The binder covers an exposed β-strand edge of a STAS domain-containing protein from Georgenia, along with a neighbouring helix and part of the C-terminal loop. This 69-residue minibinder pairs its first strand with that edge through backbone hydrogen bonds, while its second strand and its helix cover the flanks. All structures and binding effects here are inferred by computation, not observed.

Target sequence: MTHLPQHGLQPGDSAAATRDAVAVLLSNARTRLVVSGRIDRDMDSELAVAVQECVAAGAPVDVDARTVRLMDSAGVVRLRRLAGVLPTRVIQPPDTMRFVLSVTGLDHQLEILDQCPPFPE

Starting binder: PSEDEVEIIIIMKFPLAPLRSARYGEGEPPQLYVRVKLEAPKESAEEIVEEVIEAIEEAVEELRRRLRQ

In silico complex, binder last:
């Protein structure tokens, strides 16, 4: 039988604030798709659900990519499908993502924003 | 949702650390999928996303701590 540790843990007991997350904020005007971490094969099921929600809503999509760490070919496929169906803008992608968008030509299918517009604008 | 509300869908995945018990089979470590759907006022939506993500992270860390017992 094991006693539970005393509550009140220090912040140092948790992993560094690293997260892989997808959030979809659905409004009548614009949808904001927030991706933190990876746009890649490992997150494809989460991205698929999020993209399905965006498509079902039918509004233009702003992809908040400010905290994306990496993107691979599976992520390119997912974003290309989104941009092929809905007007899509990408908010402040990091240089590594911007490079992938350029070499794949995906930057011709969506708009890159250098400023984050207020949601839901 | 109404004109003043937005629907928020948060999707996160957390790998669980190897457990003390060797109950899991070979292969990849277990994954915890978290999917939250809620409605919130438009003006609060981004704050609520951040608060909910933080709450999920705290709950997962508590779960990890309990599984290490």
């Amino acid at each position: 039988m094991t006693h539970l540790p005393q509550h009140g843990l220090q912040p140092g007991d948790s992993a560094a604030a690293t997260r892989d997350a997808v959030a979809v904020l659905l409004s009548n005007a614009r949808t904001r798709l927030v991706v933190s971490g990876r746009i890649d094969r490992d997150m494809d099921s989460e991205l698929a659900v999020a993209v399905q929600e965006c498509v079902a809503a039918g509004a233009p999509v702003d992809v908040d990519a400010r905290t994306v760490r990496l993107m691979d070919s599976a992520g390119v496929v997912r974003l290309r499908r989104l941009a092929g169906v809905l007007p899509t803008r990408v908010i402040q992608p990091p240089d590594t993502m911007r490079f992938v968008l350029s070499v794949t030509g995906l930057d011709h299918q969506l708009e890159i924003l250098d400023q984050c517009p207020p949601f839901p604008e | 949702p109404s004109e003043d509300e937005v629907e928020i869908i948060i999707i996160m995945k957390f790998p669980l650390a190897p457990l003390r018990s060797a109950r899991y089979g070979e292969g990849e470590p277990p994954q915890l999928y978290v999917r939250v759907k809620l409605e919130a006022p438009k003006e609060s939506a981004e704050e609520i996303v951040e608060e909910v993500i933080e709450a999920i992270e705290e709950a997962v860390e508590e779960l990890r701590r309990r599984l290490r017992q």

Each design is built on and compared with the template, the best binder so far. Residues belong to the binder unless marked as the target's.

## Design 1: I9L+K42R+E57R

Ile9, in the first strand, pairs with the backbone of target Val24 and rests against target Glu53. On the helix, Lys42 grazes target Pro120 and Glu57 forms a salt bridge with target Arg19. Here I9L+K42R+E57R lowers predicted binding. No reliable pose emerges. Arg57 may repel target Arg19, but its effect cannot be separated from the others.

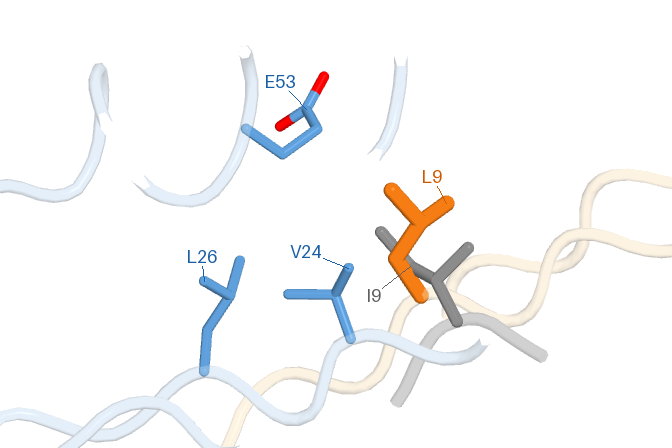
I9L beside target Val24, Leu26 and Glu53, with the old side chain gray, the new one orange and target residues blue. Dashes in these pictures mark polar contacts in a single prediction; the description keeps to bonds found in a majority of the models.

## Design 2: I9V+I10W+R35S

Next to Ile9 and its backbone pairing, Ile10 brushes target Val22 and Ala23. Arg35, in the second strand, just reaches target Val49 and Glu53. I9V+I10W+R35S greatly weakens modelled binding. The binder cannot be placed with confidence, perhaps because tryptophan crowds the strand edge or the shorter side chains lose packing.

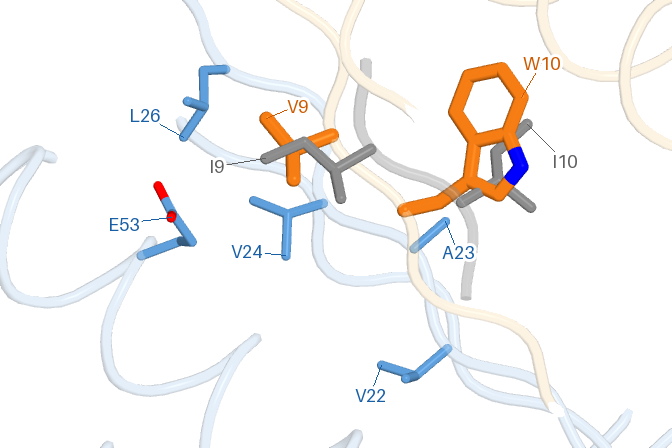
I9V+I10W with target Val22, Ala23, Val24, Leu26 and Glu53.

## Design 3: K42A

Lys42 makes only glancing contact with target Pro120. Incorporating K42A is predicted to boost affinity, and this becomes the template. Ala42 settles against that proline, probably because a small, helix-friendly methyl group suits the nonpolar ring better than a long charged chain.

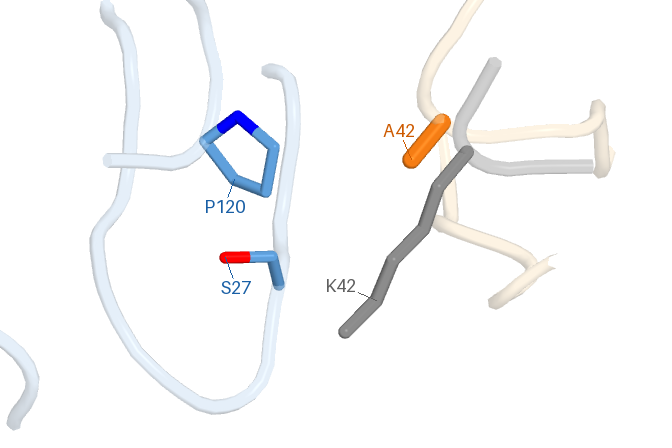
K42A with target Ser27 and Pro120.

## Design 4: I10M

Ile10 lies at the fringe of target Val22 and Ala23. Our model suggests that I10M hinders recognition of the target. Met10 is just as peripheral, and Lys13 gains contact with target Met43, so the contacts do not explain the loss. Isoleucine may simply hold the strand's shape better.

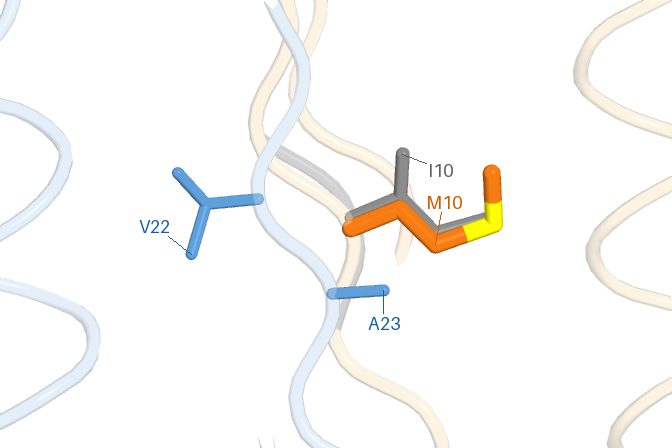
I10M with target Val22 and Ala23.

## Design 5: V6I+M12F+R68L

In the first strand, Val6 nestles among target Leu26, Ser27 and Phe119, and Met12 covers target Ala21. Arg68, on the helix, has no stable partner. The V6I+M12F+R68L variant is predicted to bind far less tightly than the template. Its placement is uncertain, so crowding by the larger strand residues is only a guess.

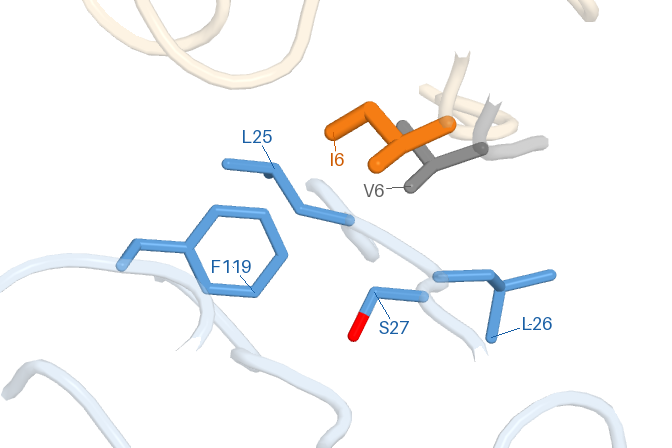
V6I with target Leu25, Leu26, Ser27 and Phe119.

## Design 6: E7K

Glu7, in the first strand, pairs with the backbone of target Leu26 and leans on that residue. The computed effect of E7K on binding is an improvement, and it joins the template. Lys7 keeps both contacts, while Arg35 trades a salt bridge with target Glu53 for packing against target Val49. A positive charge plausibly suits this acidic neighbourhood, although Lys7 forms no salt bridge itself.

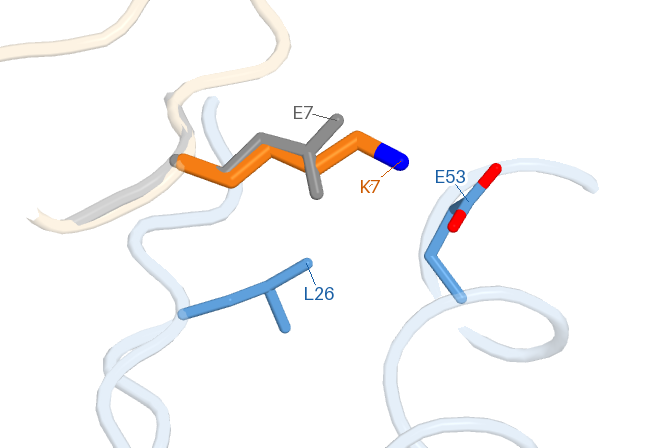
E7K with target Leu26 and Glu53.

## Design 7: K13N

Further along the strand, Lys13 hydrogen-bonds to the backbone of target Asp42 and lies against target Glu46. Here K13N lowers predicted binding. Asn13 keeps the packing but loses the hydrogen bond, and both Glu50 and Ile53 lose their hold on target Arg19. Short, neutral asparagine probably serves this acidic patch less well.

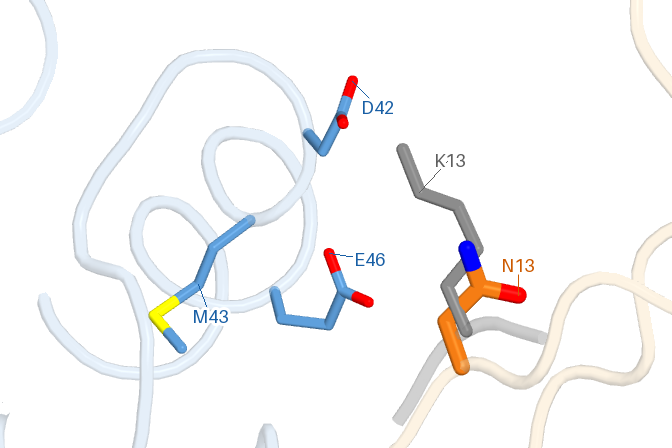
K13N with target Asp42, Met43 and Glu46.

## Design 8: K7E+Y33T

Lys7 sits on target Leu26, and Tyr33, in the second strand, skims target Glu46. K7E+Y33T weakens modelled binding. Both positions keep their contacts and Lys13 gains target Met43, but Ile11 loses target Ala50 and Arg35 loses target Val49. Undoing E7K probably contributes, while threonine's share is unknown.

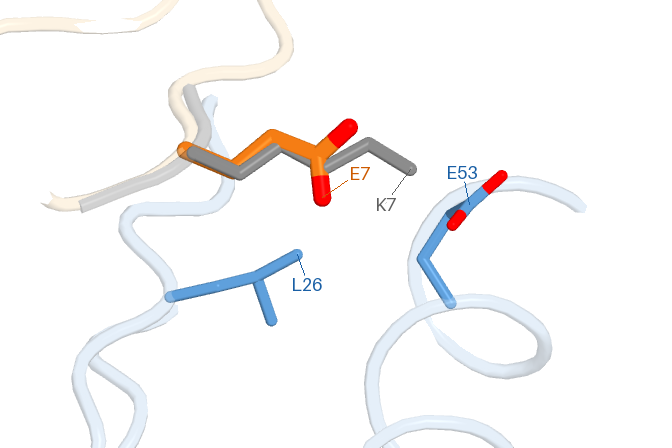
K7E with target Leu26 and Glu53.

## Design 9: V6A+P15K+E39V

Val6 contacts target Leu26, Ser27 and Phe119, whereas the strand residues Pro15 and Glu39 have no lasting partners. Incorporating V6A+P15K+E39V is expected to boost affinity, and all three are carried forward. Ala6 retains only target Phe119, Lys15 just reaches target Asp42, and Val39 stays clear. Ala45 now meets target Leu25. The smaller Ala6 may let the helix approach, and Lys15 may add charge attraction, but neither is tested alone.

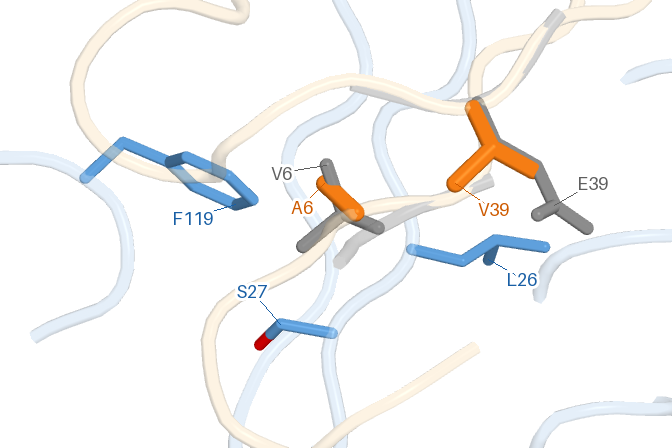
V6A+E39V with target Leu26, Ser27 and Phe119.

## Design 10: S2N+E5Y+A6R

Near the N-terminus, Ser2 grazes target Asn28, Glu5 brushes target Leu26 and Ser27, and Ala6 rests on target Phe119. Our model suggests that S2N+E5Y+A6R severely hinders recognition. No dependable pose results. Arginine may be too bulky at position 6, which would fit designs 5 and 9, though each changes other residues too.

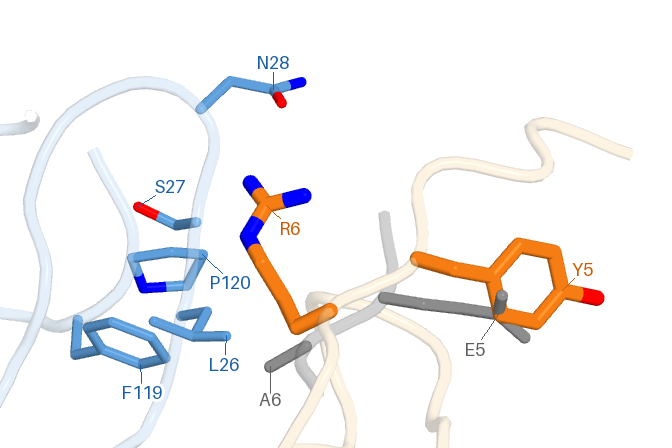
E5Y+A6R with target Leu26, Ser27, Asn28, Phe119 and Pro120.

## Design 11: K7I

Lys7 holds target Leu26 through backbone pairing and packing. The K7I variant is predicted to bind much less tightly than the template, and has no trustworthy pose. Since glutamate and lysine both support the pairing, this position may need a flexible polar chain rather than a branched hydrophobic one, even beside a leucine.

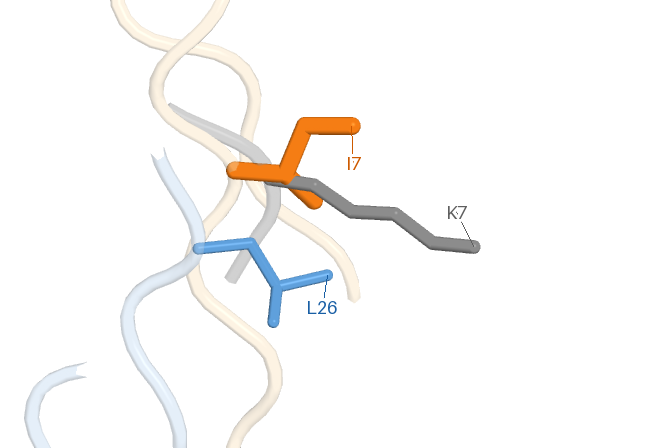
K7I with target Leu26.

## Design 12: I9S+R35V

Ile9 and Arg35 lean on the target's helix, at its Glu53 and Val49 respectively. The computed effect of I9S+R35V on binding is a large reduction. The binder no longer docks convincingly. Shortening both side chains probably strips away packing against that helix.

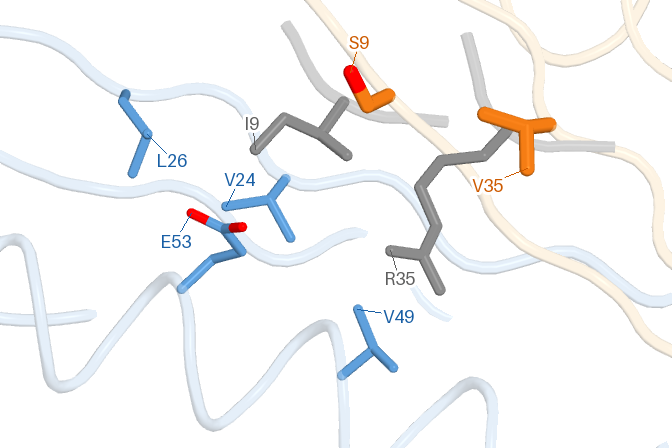
I9S+R35V laid onto the template's pose, with target Val24, Leu26, Val49 and Glu53.

## Design 13: Y33L+R35E+E46W

Tyr33 skims target Glu46, and Arg35 contacts target Val49. The binder's own Glu46, on its helix, forms a salt bridge with target Arg32 and touches target Phe119, close to the like charge of target Asp64. Here Y33L+R35E+E46W sharply lowers predicted binding.

The pose shifts: Leu33 meets target Glu46, Glu35 disengages, and Trp46 lands on target Val34. Salt bridges to target Arg32 and Asp42 disappear, as do the contacts of Glu50 and Ile53 with target Arg19. The new packing apparently cannot repay those losses.

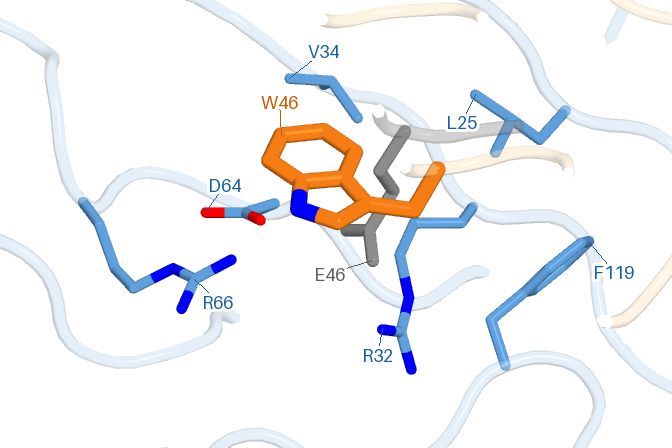
E46W with target Leu25, Arg32, Val34, Asp64, Arg66 and Phe119.

## Design 14: Y33V+I53M

Tyr33 lightly touches target Glu46, while Ile53, on the helix, lies against target Arg19. Y33V+I53M improves modelled binding and becomes the template. Val33 remains peripheral, but Met53 spans target Arg19 and Ala21. Ile11 gains target Val22 and Met12 gains target Arg19. Lys13 loses its salt bridge to target Asp42 but adds a backbone hydrogen bond with target Asp20. Flexible methionine may help the strand seat more fully, although Val33 could also contribute.

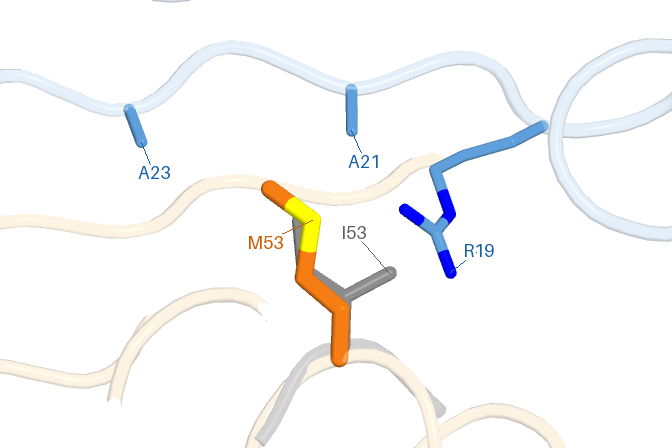
I53M with target Arg19, Ala21 and Ala23.

## Design 15: A22L

Ala22 sits in a loop without persistent target contact. Incorporating A22L is not expected to alter affinity appreciably, and the template stands. Leu22 finds no partner either, which probably explains the indifference.

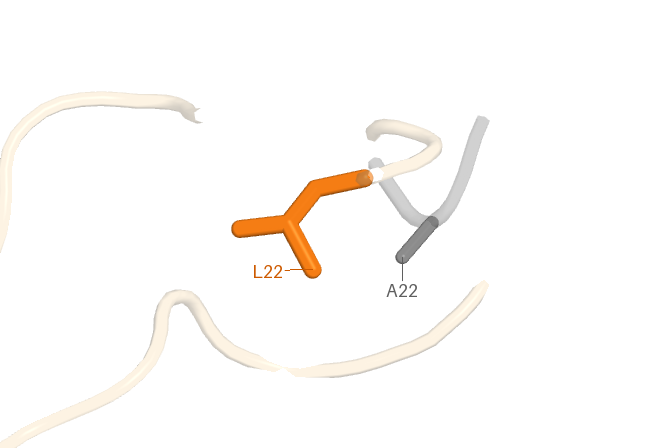
A22L, with no target residue close enough to draw.

## Design 16: E58R+E61A

The helix residues Glu58 and Glu61 have no regular contact with the target. Our model suggests that E58R+E61A leaves recognition essentially unaffected, so the pair is not kept. Neither new residue engages, and the charge change is presumably too remote to matter.

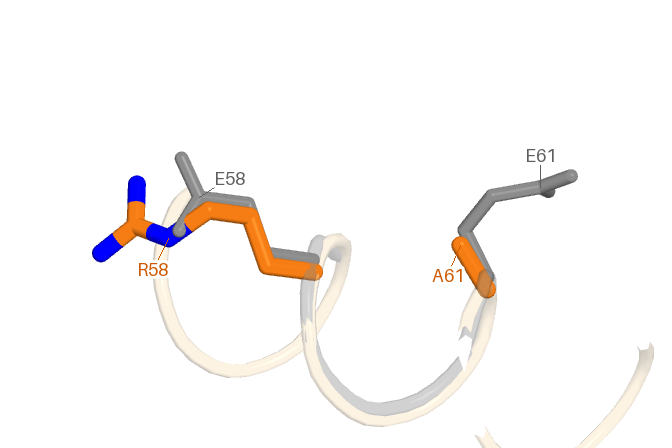
E58R+E61A, with no target residue near enough to show.

## Design 17: I9E+K15Y+E54L

Ile9 rests on target Glu53, Lys15 now forms a salt bridge with target Asp42, and Glu54, on the helix, grazes target Arg19. The I9E+K15Y+E54L variant is predicted to bind far less tightly than the template. Its pose is unresolved, but Glu9 would put one acid against another, and Tyr15 cannot keep the salt bridge.

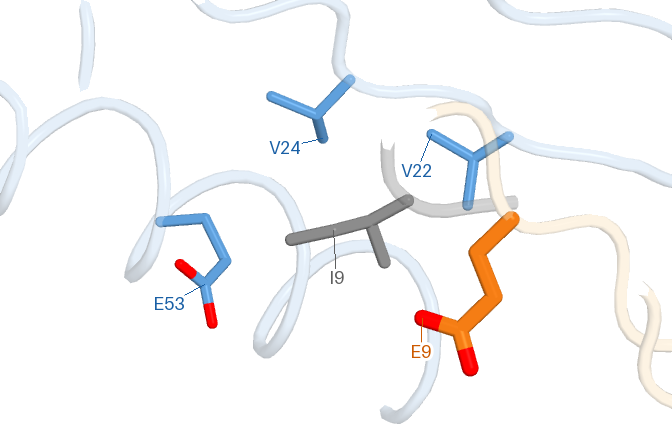
I9E laid onto the template's pose, with target Val22, Val24 and Glu53.

## What this target wants

The best binder is design 14, which carries V6A+E7K+P15K+Y33V+E39V+K42A+I53M. It has a confidently modelled interface and is predicted to bind far better than the start.

Final binder: PSEDEAKIIIIMKFKLAPLRSARYGEGEPPQLVVRVKLVAPAESAEEIVEEVMEAIEEAVEELRRRLRQ

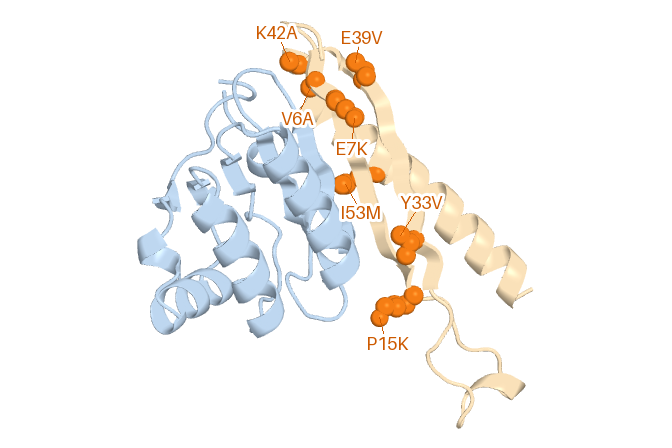
The final complex, with the target pale blue, the binder pale orange and side chains that differ from the start as orange spheres.

The predictions favor a strand whose positions 7, 9, 11 and 13 pair with the backbones of target Leu26, Val24, Val22 and Asp20. They prefer lysine at 7, isoleucine at 10, and lysine at 13, which together with Lys15 faces target Asp42 and Glu46. Ile9 and Ile11 pack against the target's helix. Every design replacing Ile9 fares worse, though always with other substitutions present.

On the binder's helix, they favor alanine at 42 against target Pro120, with compact Ala45 and Val49 over target Leu25. Glutamate at 46 meets target Arg32, and glutamates at 50 and 57 meet target Arg19. Methionine at 53 and a small residue at strand position 6 also look favorable, but only on evidence from combined substitutions.

The predictions argue against isoleucine at 7 and shortening Lys13 and, less directly, against bulk at 6, small polar or acidic residues at 9, and removing the acids that face the target's arginines. Changes confined to positions away from the interface, such as 22, 58 and 61, offer little expected gain.